Substitutions in an antibody Fv directed at a Sel1 repeat protein

The target was a Sel1 repeat family protein, possibly a single domain of it. Its site was almost entirely helical, formed mainly by a C-terminal stretch that mixed charged and hydrophobic side chains.

Target sequence: MARFEMHEAGFGTMGTMAQADMFVELGMMYATGRDCEVDQIAAHKWFNIAAIKGSARAAELRSEISASMSKTDLARALREAREWMTMH

Starting Fv sequence: VH: QVQLVQSGAEVKKPGSSVKVSCKASGGNFNDDVFHWVRQAPGQGLEWMGEIFTGAGDTDYNQRFKGRVTITADESTSTAYMELSSLRSEDTAVYYCARSDSLGVLGPLDIWGQGTLVTVSS VL: DIVMTQTPLSLSVTPGQPASISCRSSQSHPPENATLALHWYLQKPGQSPQLLIYEASNRASGVPDRFSGSGSGTDFTLKISRVEAEDVGVYYCMQIGPGSLTFGQGTKLEIK

Backbone model:
Amino acid sequence: MARFEMHEAGFGTMGTMAQADMFVELGMMYATGRDCEVDQIAAHKWFNIAAIKGSARAAELRSEISASMSKTDLARALREAREWMTMH
Amino acid sequence: QVQLVQSGAEVKKPGSSVKVSCKASGGNFNDDVFHWVRQAPGQGLEWMGEIFTGAGDTDYNQRFKGRVTITADESTSTAYMELSSLRSEDTAVYYCARSDSLGVLGPLDIWGQGTLVTVSS
Amino acid sequence: DIVMTQTPLSLSVTPGQPASISCRSSQSHPPENATLALHWYLQKPGQSPQLLIYEASNRASGVPDRFSGSGSGTDFTLKISRVEAEDVGVYYCMQIGPGSLTFGQGTKLEIK
């Protein structure tokens, strides 16, 4: 399983919108399967984090991908976003 | 306008179980996270656990060591909390509360009225 | 386990005077995310708790502007610029963690 890894510790020195744009890129990587398998849970997670950080585009992408996800997968995506935000 | 209405007060014997209900109205039950919080007489608030409705996924406060079970019924928009092996220390008011699931780190913005559970011989 | 420590646990205030309540977390979130996970509640006598301040500094609907919240990292503060009789009750901070939520012990505010 390929994973796009960014230095989460370095995110704290970027402006909020620059961080949000990078999270959108992570979400798009998982949504389209670029260098990894498609993963809707990961895509939703990163779009949601980006939306919370102020990306209107991410909020739209989150809404679009939510329409094709099961409620179980949505709940998991939300829990994973919470885990990441509380630890990173 | 979301409202949470809980079941009525209960008197229980030690060793038994109690199941408290929390009926939601005016919102999207399946999109919310429901929490149970208890308050012993004269004491503070203690989080018991949560359920991500729709999926049934739960997280529990380990202090209860598997005595608590939280469930949800989508068809009646009702969340439930069951506490087993009751002891006198479980005498408390039990609150349900919800958070908007899209908030990820969102607050408990809507609370039920509370349900008094008294555990006595 | 996350522990949320409030100080003071009890506060007696003359009406019109300011009040300040501190909340400290035993565990640090990243600074910007720490404020997003920290919320304050007021439980008035005989009532259910109600949301007062969300995300460290935002007033919930209907909350007067004499209430303010601040802080980051592990240290957070709730301030009331001029205490009124209707402000009596118990104030709780709460932090959302991964798979858990933790309340502080509560701070009882009384009118002197």

All structures and binding outcomes were computational estimates, and none was measured. Residues are numbered sequentially along each chain, without an antibody numbering scheme.

In the starting model, acidic side chains in CDR-H2 paired with target Arg79 and Arg82, while CDR-H3 lay against target Ile52, Ala81, Arg82 and Met85. The light-chain loops met target Lys53 and the segment from Arg82 to His88. This design served as the first running best.

1. After light-chain H29Y, the Fv was predicted to bind much as before. Tyrosine rested on target Thr86 just as histidine had, suggesting that either ring could fill the position. Heavy-chain Leu102 also met target Arg62, but the substitution was not kept.

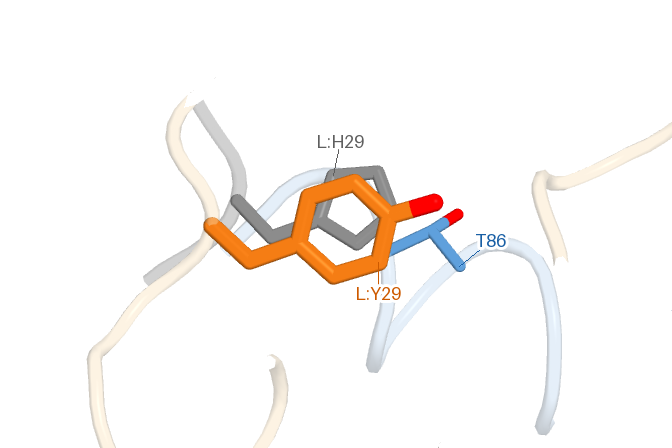
Light-chain H29Y beside target Thr86, with the old side chain gray, the new one orange and the target blue. In every panel, a dashed line is a polar contact in that particular model; the description keeps to bonds found in a majority of the models.

2. The light-chain G99Y change seemed to help predicted binding greatly, and the variant became the running best. Glycine had only grazed target Arg82, whereas tyrosine packed against target Glu83 and hydrogen-bonded to it. Light-chain Pro98 also gained contact with target Met87. The benefit probably came from placing a broad ring with a polar tip where there had been no side chain.

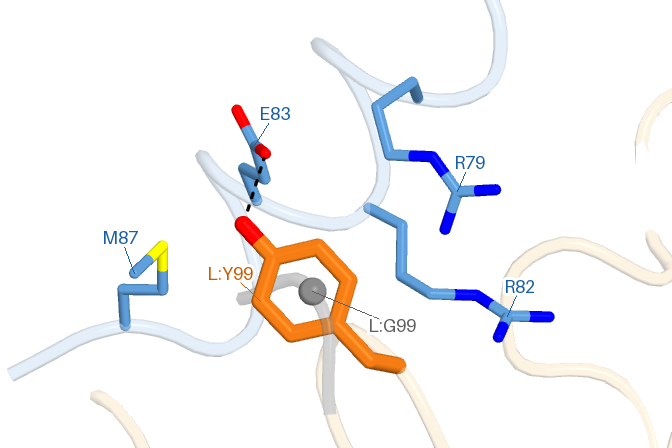
Light-chain G99Y with target Arg79, Arg82, Glu83 and Met87.

3. For modelled binding, heavy-chain L102M/light-chain E32L was neutral, and the pair was set aside. Methionine kept leucine's contact with target Arg62, added His44 and Leu74, and bonded through its backbone to target Asn48. The new light-chain leucine settled against target Phe11 and Gly12, which glutamate had only skimmed, and against His88. Contacts lost by light-chain His29 and Pro30 may have offset these gains.

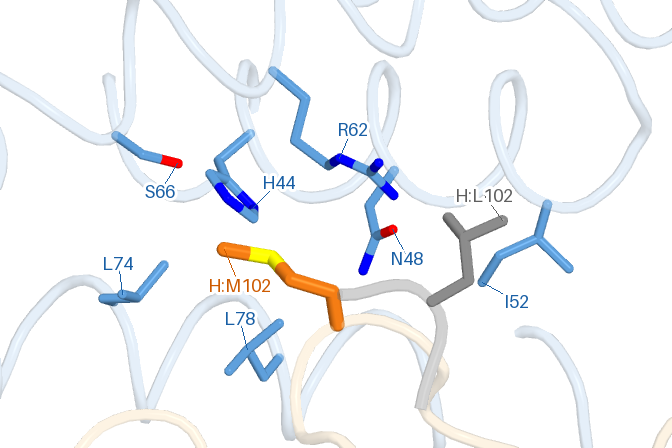
Heavy-chain L102M with target His44, Asn48, Arg62 and Leu74.

4. Heavy-chain E50M/L102V pushed predicted binding sharply downward. Valine still lay against target Arg62, but uncharged methionine could not reproduce the salt bridge from heavy-chain Glu50 to target Arg82. That loss was the likeliest cause, although neither substitution was examined alone.

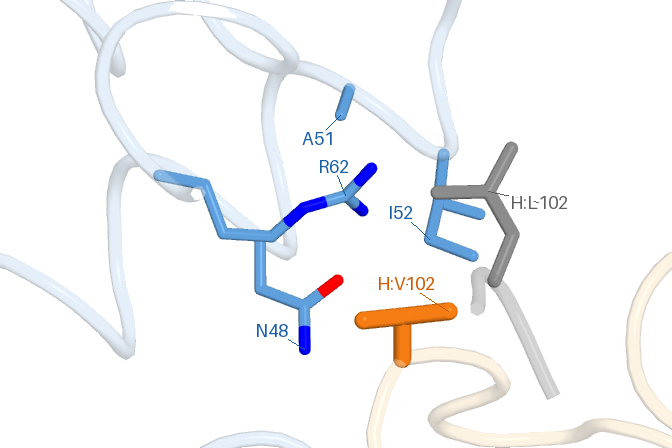
Heavy-chain L102V with target Asn48, Ala51, Ile52 and Arg62.

5. After heavy-chain V104W, the Fv was expected to bind more loosely. Valine had fitted among target Ile52, Ala81 and Arg82, whereas tryptophan lay along Leu78, Arg79 and Arg82. The indole may have been too bulky for the original niche, and new light-chain backbone hydrogen bonds to target Arg82 did not compensate.

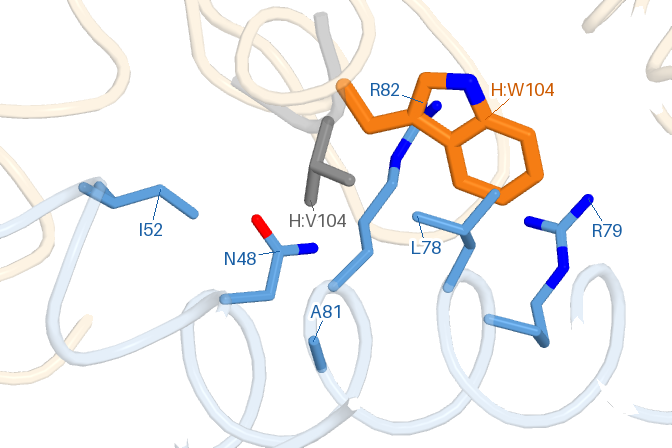
Heavy-chain V104W with target Ile52, Leu78, Arg79, Ala81 and Arg82.

6. The light-chain I96L change appeared to hurt computed binding. Isoleucine had packed against target Arg82, but leucine scarcely reached it or Thr86. Because these side chains are isomers, shape was the probable explanation: leucine branches one carbon farther from the backbone.

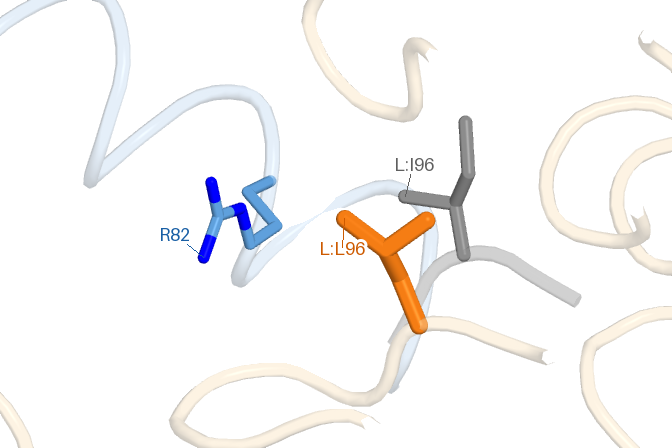
Light-chain I96L beside target Arg82.

7. For predicted binding, light-chain S100R was detrimental. Neither serine nor arginine touched the target consistently, so direct contacts did not explain the result. An added positive charge may have been unfavorable near an arginine-rich helix.

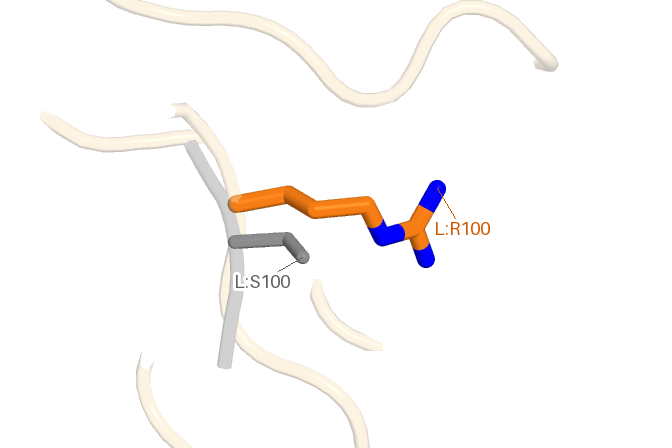
Light-chain S100R, with no target residue near enough to be drawn.

8. Heavy-chain S101D/light-chain N33M drove modelled binding far downward. The heavy-chain position was marginal to the interface before and after. Light-chain Asn33, however, had hydrogen-bonded to target Lys53 and the backbone of Met85, and methionine preserved only the packing against target Met85. Loss of the amide plausibly dominated, though the pairing left this unproven.

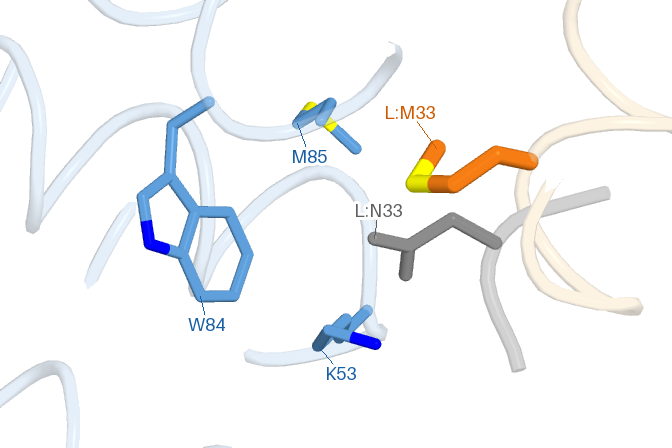
Light-chain N33M with target Lys53, Trp84 and Met85.

9. After heavy-chain V104Q, predicted affinity stayed about the same, and the running best kept valine. Glutamine gave up packing against target Ile52, Ala81 and Arg82, but lay on target Leu78 and hydrogen-bonded to its backbone. Its own backbone bonded to target Arg82. A flexible side chain apparently found an equivalent arrangement where rigid tryptophan had not.

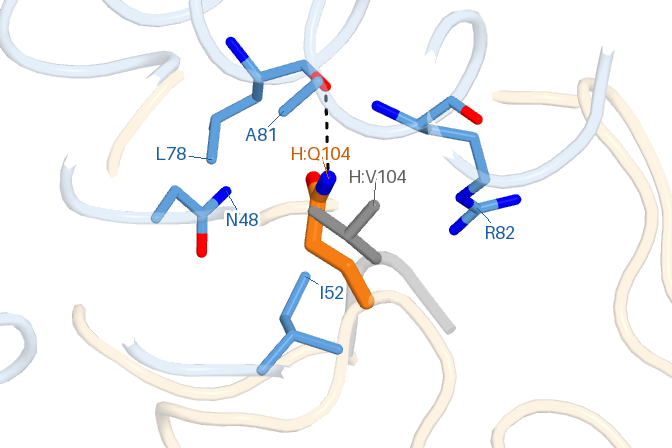
Heavy-chain V104Q with target Asn48, Ile52, Leu78, Ala81 and Arg82.

10. The light-chain E32H change seemed to weaken modelled binding. Both residues merely brushed target Gly12, Gln19 and Lys53, so the contacts offered no clear cause. Lost attraction to the lysine was possible, but variant 3 had removed the same charge, alongside another substitution, without a net penalty.

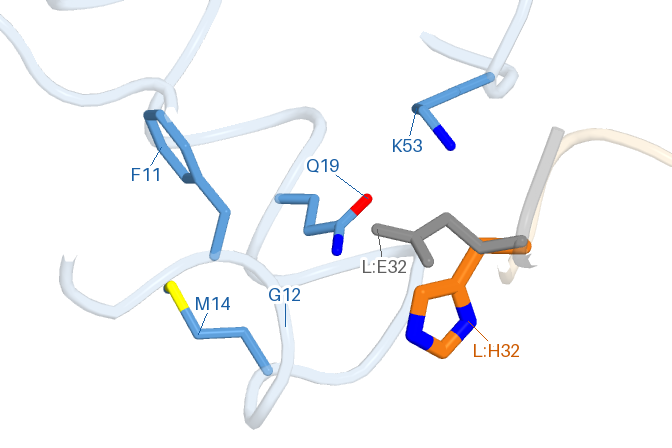
Light-chain E32H with target Phe11, Gly12, Met14, Gln19 and Lys53.

11. For computed binding, light-chain I96V was beneficial, and it joined G99Y in the running best. Valine, like leucine, hardly touched target Arg82, but here the backbone of neighboring light-chain Gly97 gained a hydrogen bond to that arginine. Keeping isoleucine's beta branch while shedding a carbon may have let the loop settle more favorably.

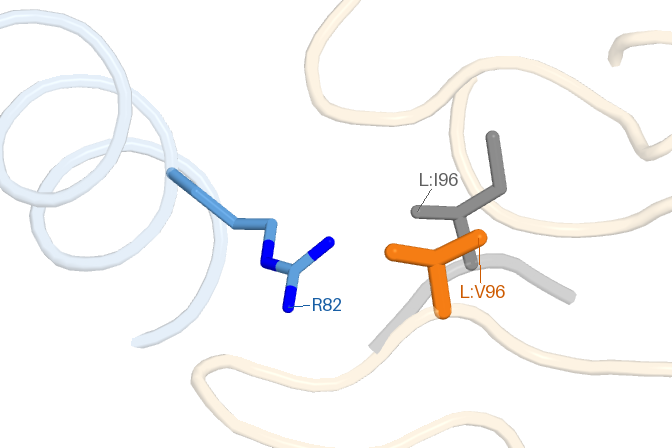
Light-chain I96V beside target Arg82.

12. Light-chain P98H sent predicted binding steeply downward. Proline had rested on target Thr86 and Met87 while its backbone bonded to target Arg82. Histidine contacted target Glu83 and Met87 and hydrogen-bonded to Thr86, but the backbone bonds from light-chain positions 97 and 98 to the arginine disappeared. Proline's rigidity had probably held the loop in the necessary shape.

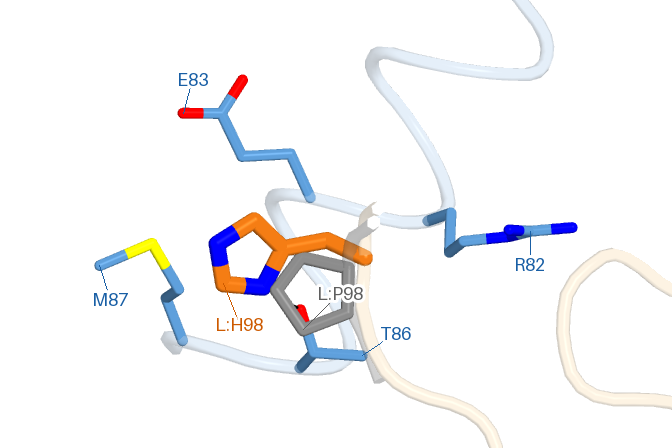
Light-chain P98H with target Arg82, Glu83, Thr86 and Met87.

13. After light-chain P30V, the Fv was predicted to bind less tightly. Proline had covered target Thr86, Met87 and His88, whereas valine made no lasting contact, and light-chain His29 also lost its packing against target Thr86. The proline ring likely both supplied a contact surface and shaped CDR-L1.

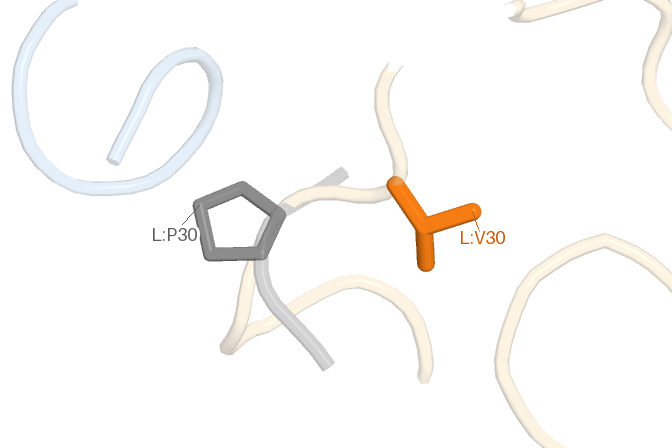
Light-chain P30V, with the old Fv overlaid on the new pose and no target residue near enough to be drawn.

14. The heavy-chain F52I/G54L change appeared to help computed binding, and both substitutions entered the running best. Phenylalanine had most recently rested on target Leu78 alone, while isoleucine spanned Ala75, Leu78 and Arg79. Leucine lay against target Lys71, which glycine had barely reached, and Leu74. Heavy-chain Glu50 also gained a salt bridge to target Arg79. Aliphatic side chains seemed to suit this helix face, although this variant could not apportion the credit.

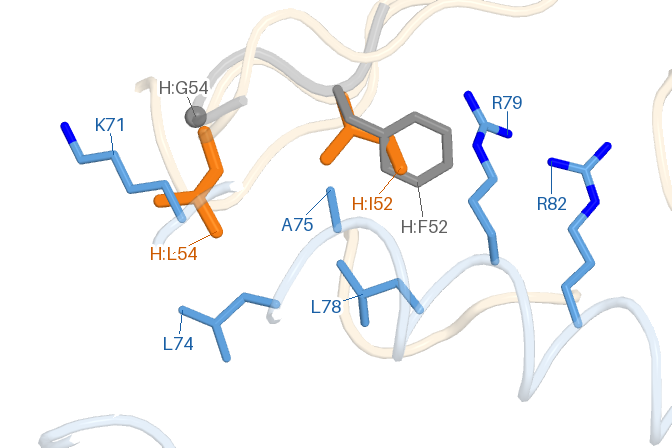
Heavy-chain F52I/G54L with target Lys71, Leu74, Ala75, Leu78, Arg79 and Arg82.

15. For modelled binding, heavy-chain I52Y/light-chain L36W was unfavorable. Tryptophan reached target Thr16, Ile52 and Lys53, where leucine had made little contact. Tyrosine stayed against target Arg79 and hydrogen-bonded to Arg82, but abandoned Ala75 and Leu78, and heavy-chain Glu50 lost its bridge to target Arg79. The CDR-H2 losses may have outweighed the gains, though the tryptophan could also have been responsible.

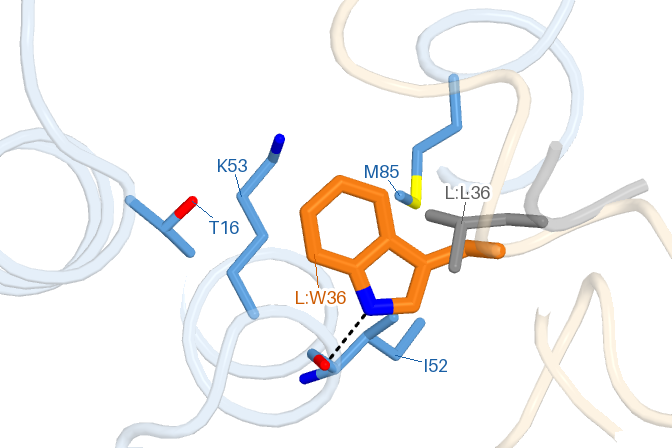
Light-chain L36W with target Thr16, Ile52, Lys53 and Met85.

16. Heavy-chain L54G moved predicted binding downward. Restoring glycine removed the packing against target Lys71 and Leu74, and heavy-chain Asp57 lost its contact with target Ala75 and its backbone bond to Arg79. Because heavy-chain Ile52 remained, this reversion showed that the leucine made its own contribution, perhaps by steadying CDR-H2 against the helix.

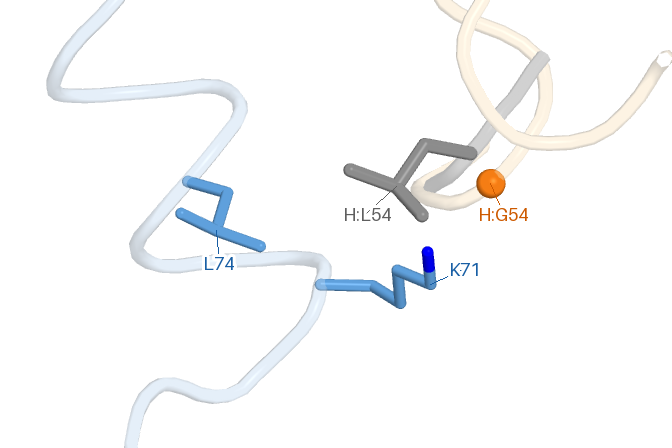
Heavy-chain L54G with target Lys71 and Leu74.

The best design overall was variant 14, carrying heavy-chain F52I/G54L and light-chain I96V/G99Y. It was predicted to bind far better than the starting Fv, and its interface was modelled with confidence.

Final Fv sequence: VH: QVQLVQSGAEVKKPGSSVKVSCKASGGNFNDDVFHWVRQAPGQGLEWMGEIITLAGDTDYNQRFKGRVTITADESTSTAYMELSSLRSEDTAVYYCARSDSLGVLGPLDIWGQGTLVTVSS VL: DIVMTQTPLSLSVTPGQPASISCRSSQSHPPENATLALHWYLQKPGQSPQLLIYEASNRASGVPDRFSGSGSGTDFTLKISRVEAEDVGVYYCMQVGPYSLTFGQGTKLEIK

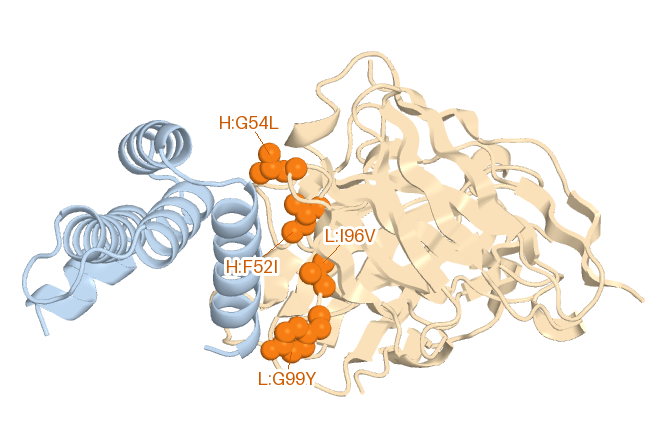
The whole final complex, with the target pale blue, the Fv pale orange and the side chains that differ from the start as orange spheres.

Against this target, the predictions favored a binder that met target Arg79 and Arg82 with acidic side chains, at heavy-chain positions 50, 57 and 59, and covered the nearby hydrophobic surface. Heavy-chain Ile52, Leu54 and Leu105 supplied aliphatic packing, while heavy-chain position 104 accepted valine or glutamine. In the light chain, they favored small, beta-branched Val96, rigid Pro98 and aromatic Tyr99, which together presented backbone hydrogen bonds to target Arg82 and a ring to target Glu83. Light-chain Pro30 covered the target's C-terminus, and light-chain Asn33 offered a polar partner to target Lys53 and the Met85 backbone.

The predictions disfavored replacing either proline, placing tryptophan at heavy-chain 104 or glycine at heavy-chain 54, and introducing light-chain His32, Leu96 or Arg100. Paired substitutions argued, less conclusively, against losing heavy-chain Glu50 or light-chain Asn33, and against combining large aromatics at heavy-chain 52 and light-chain 36.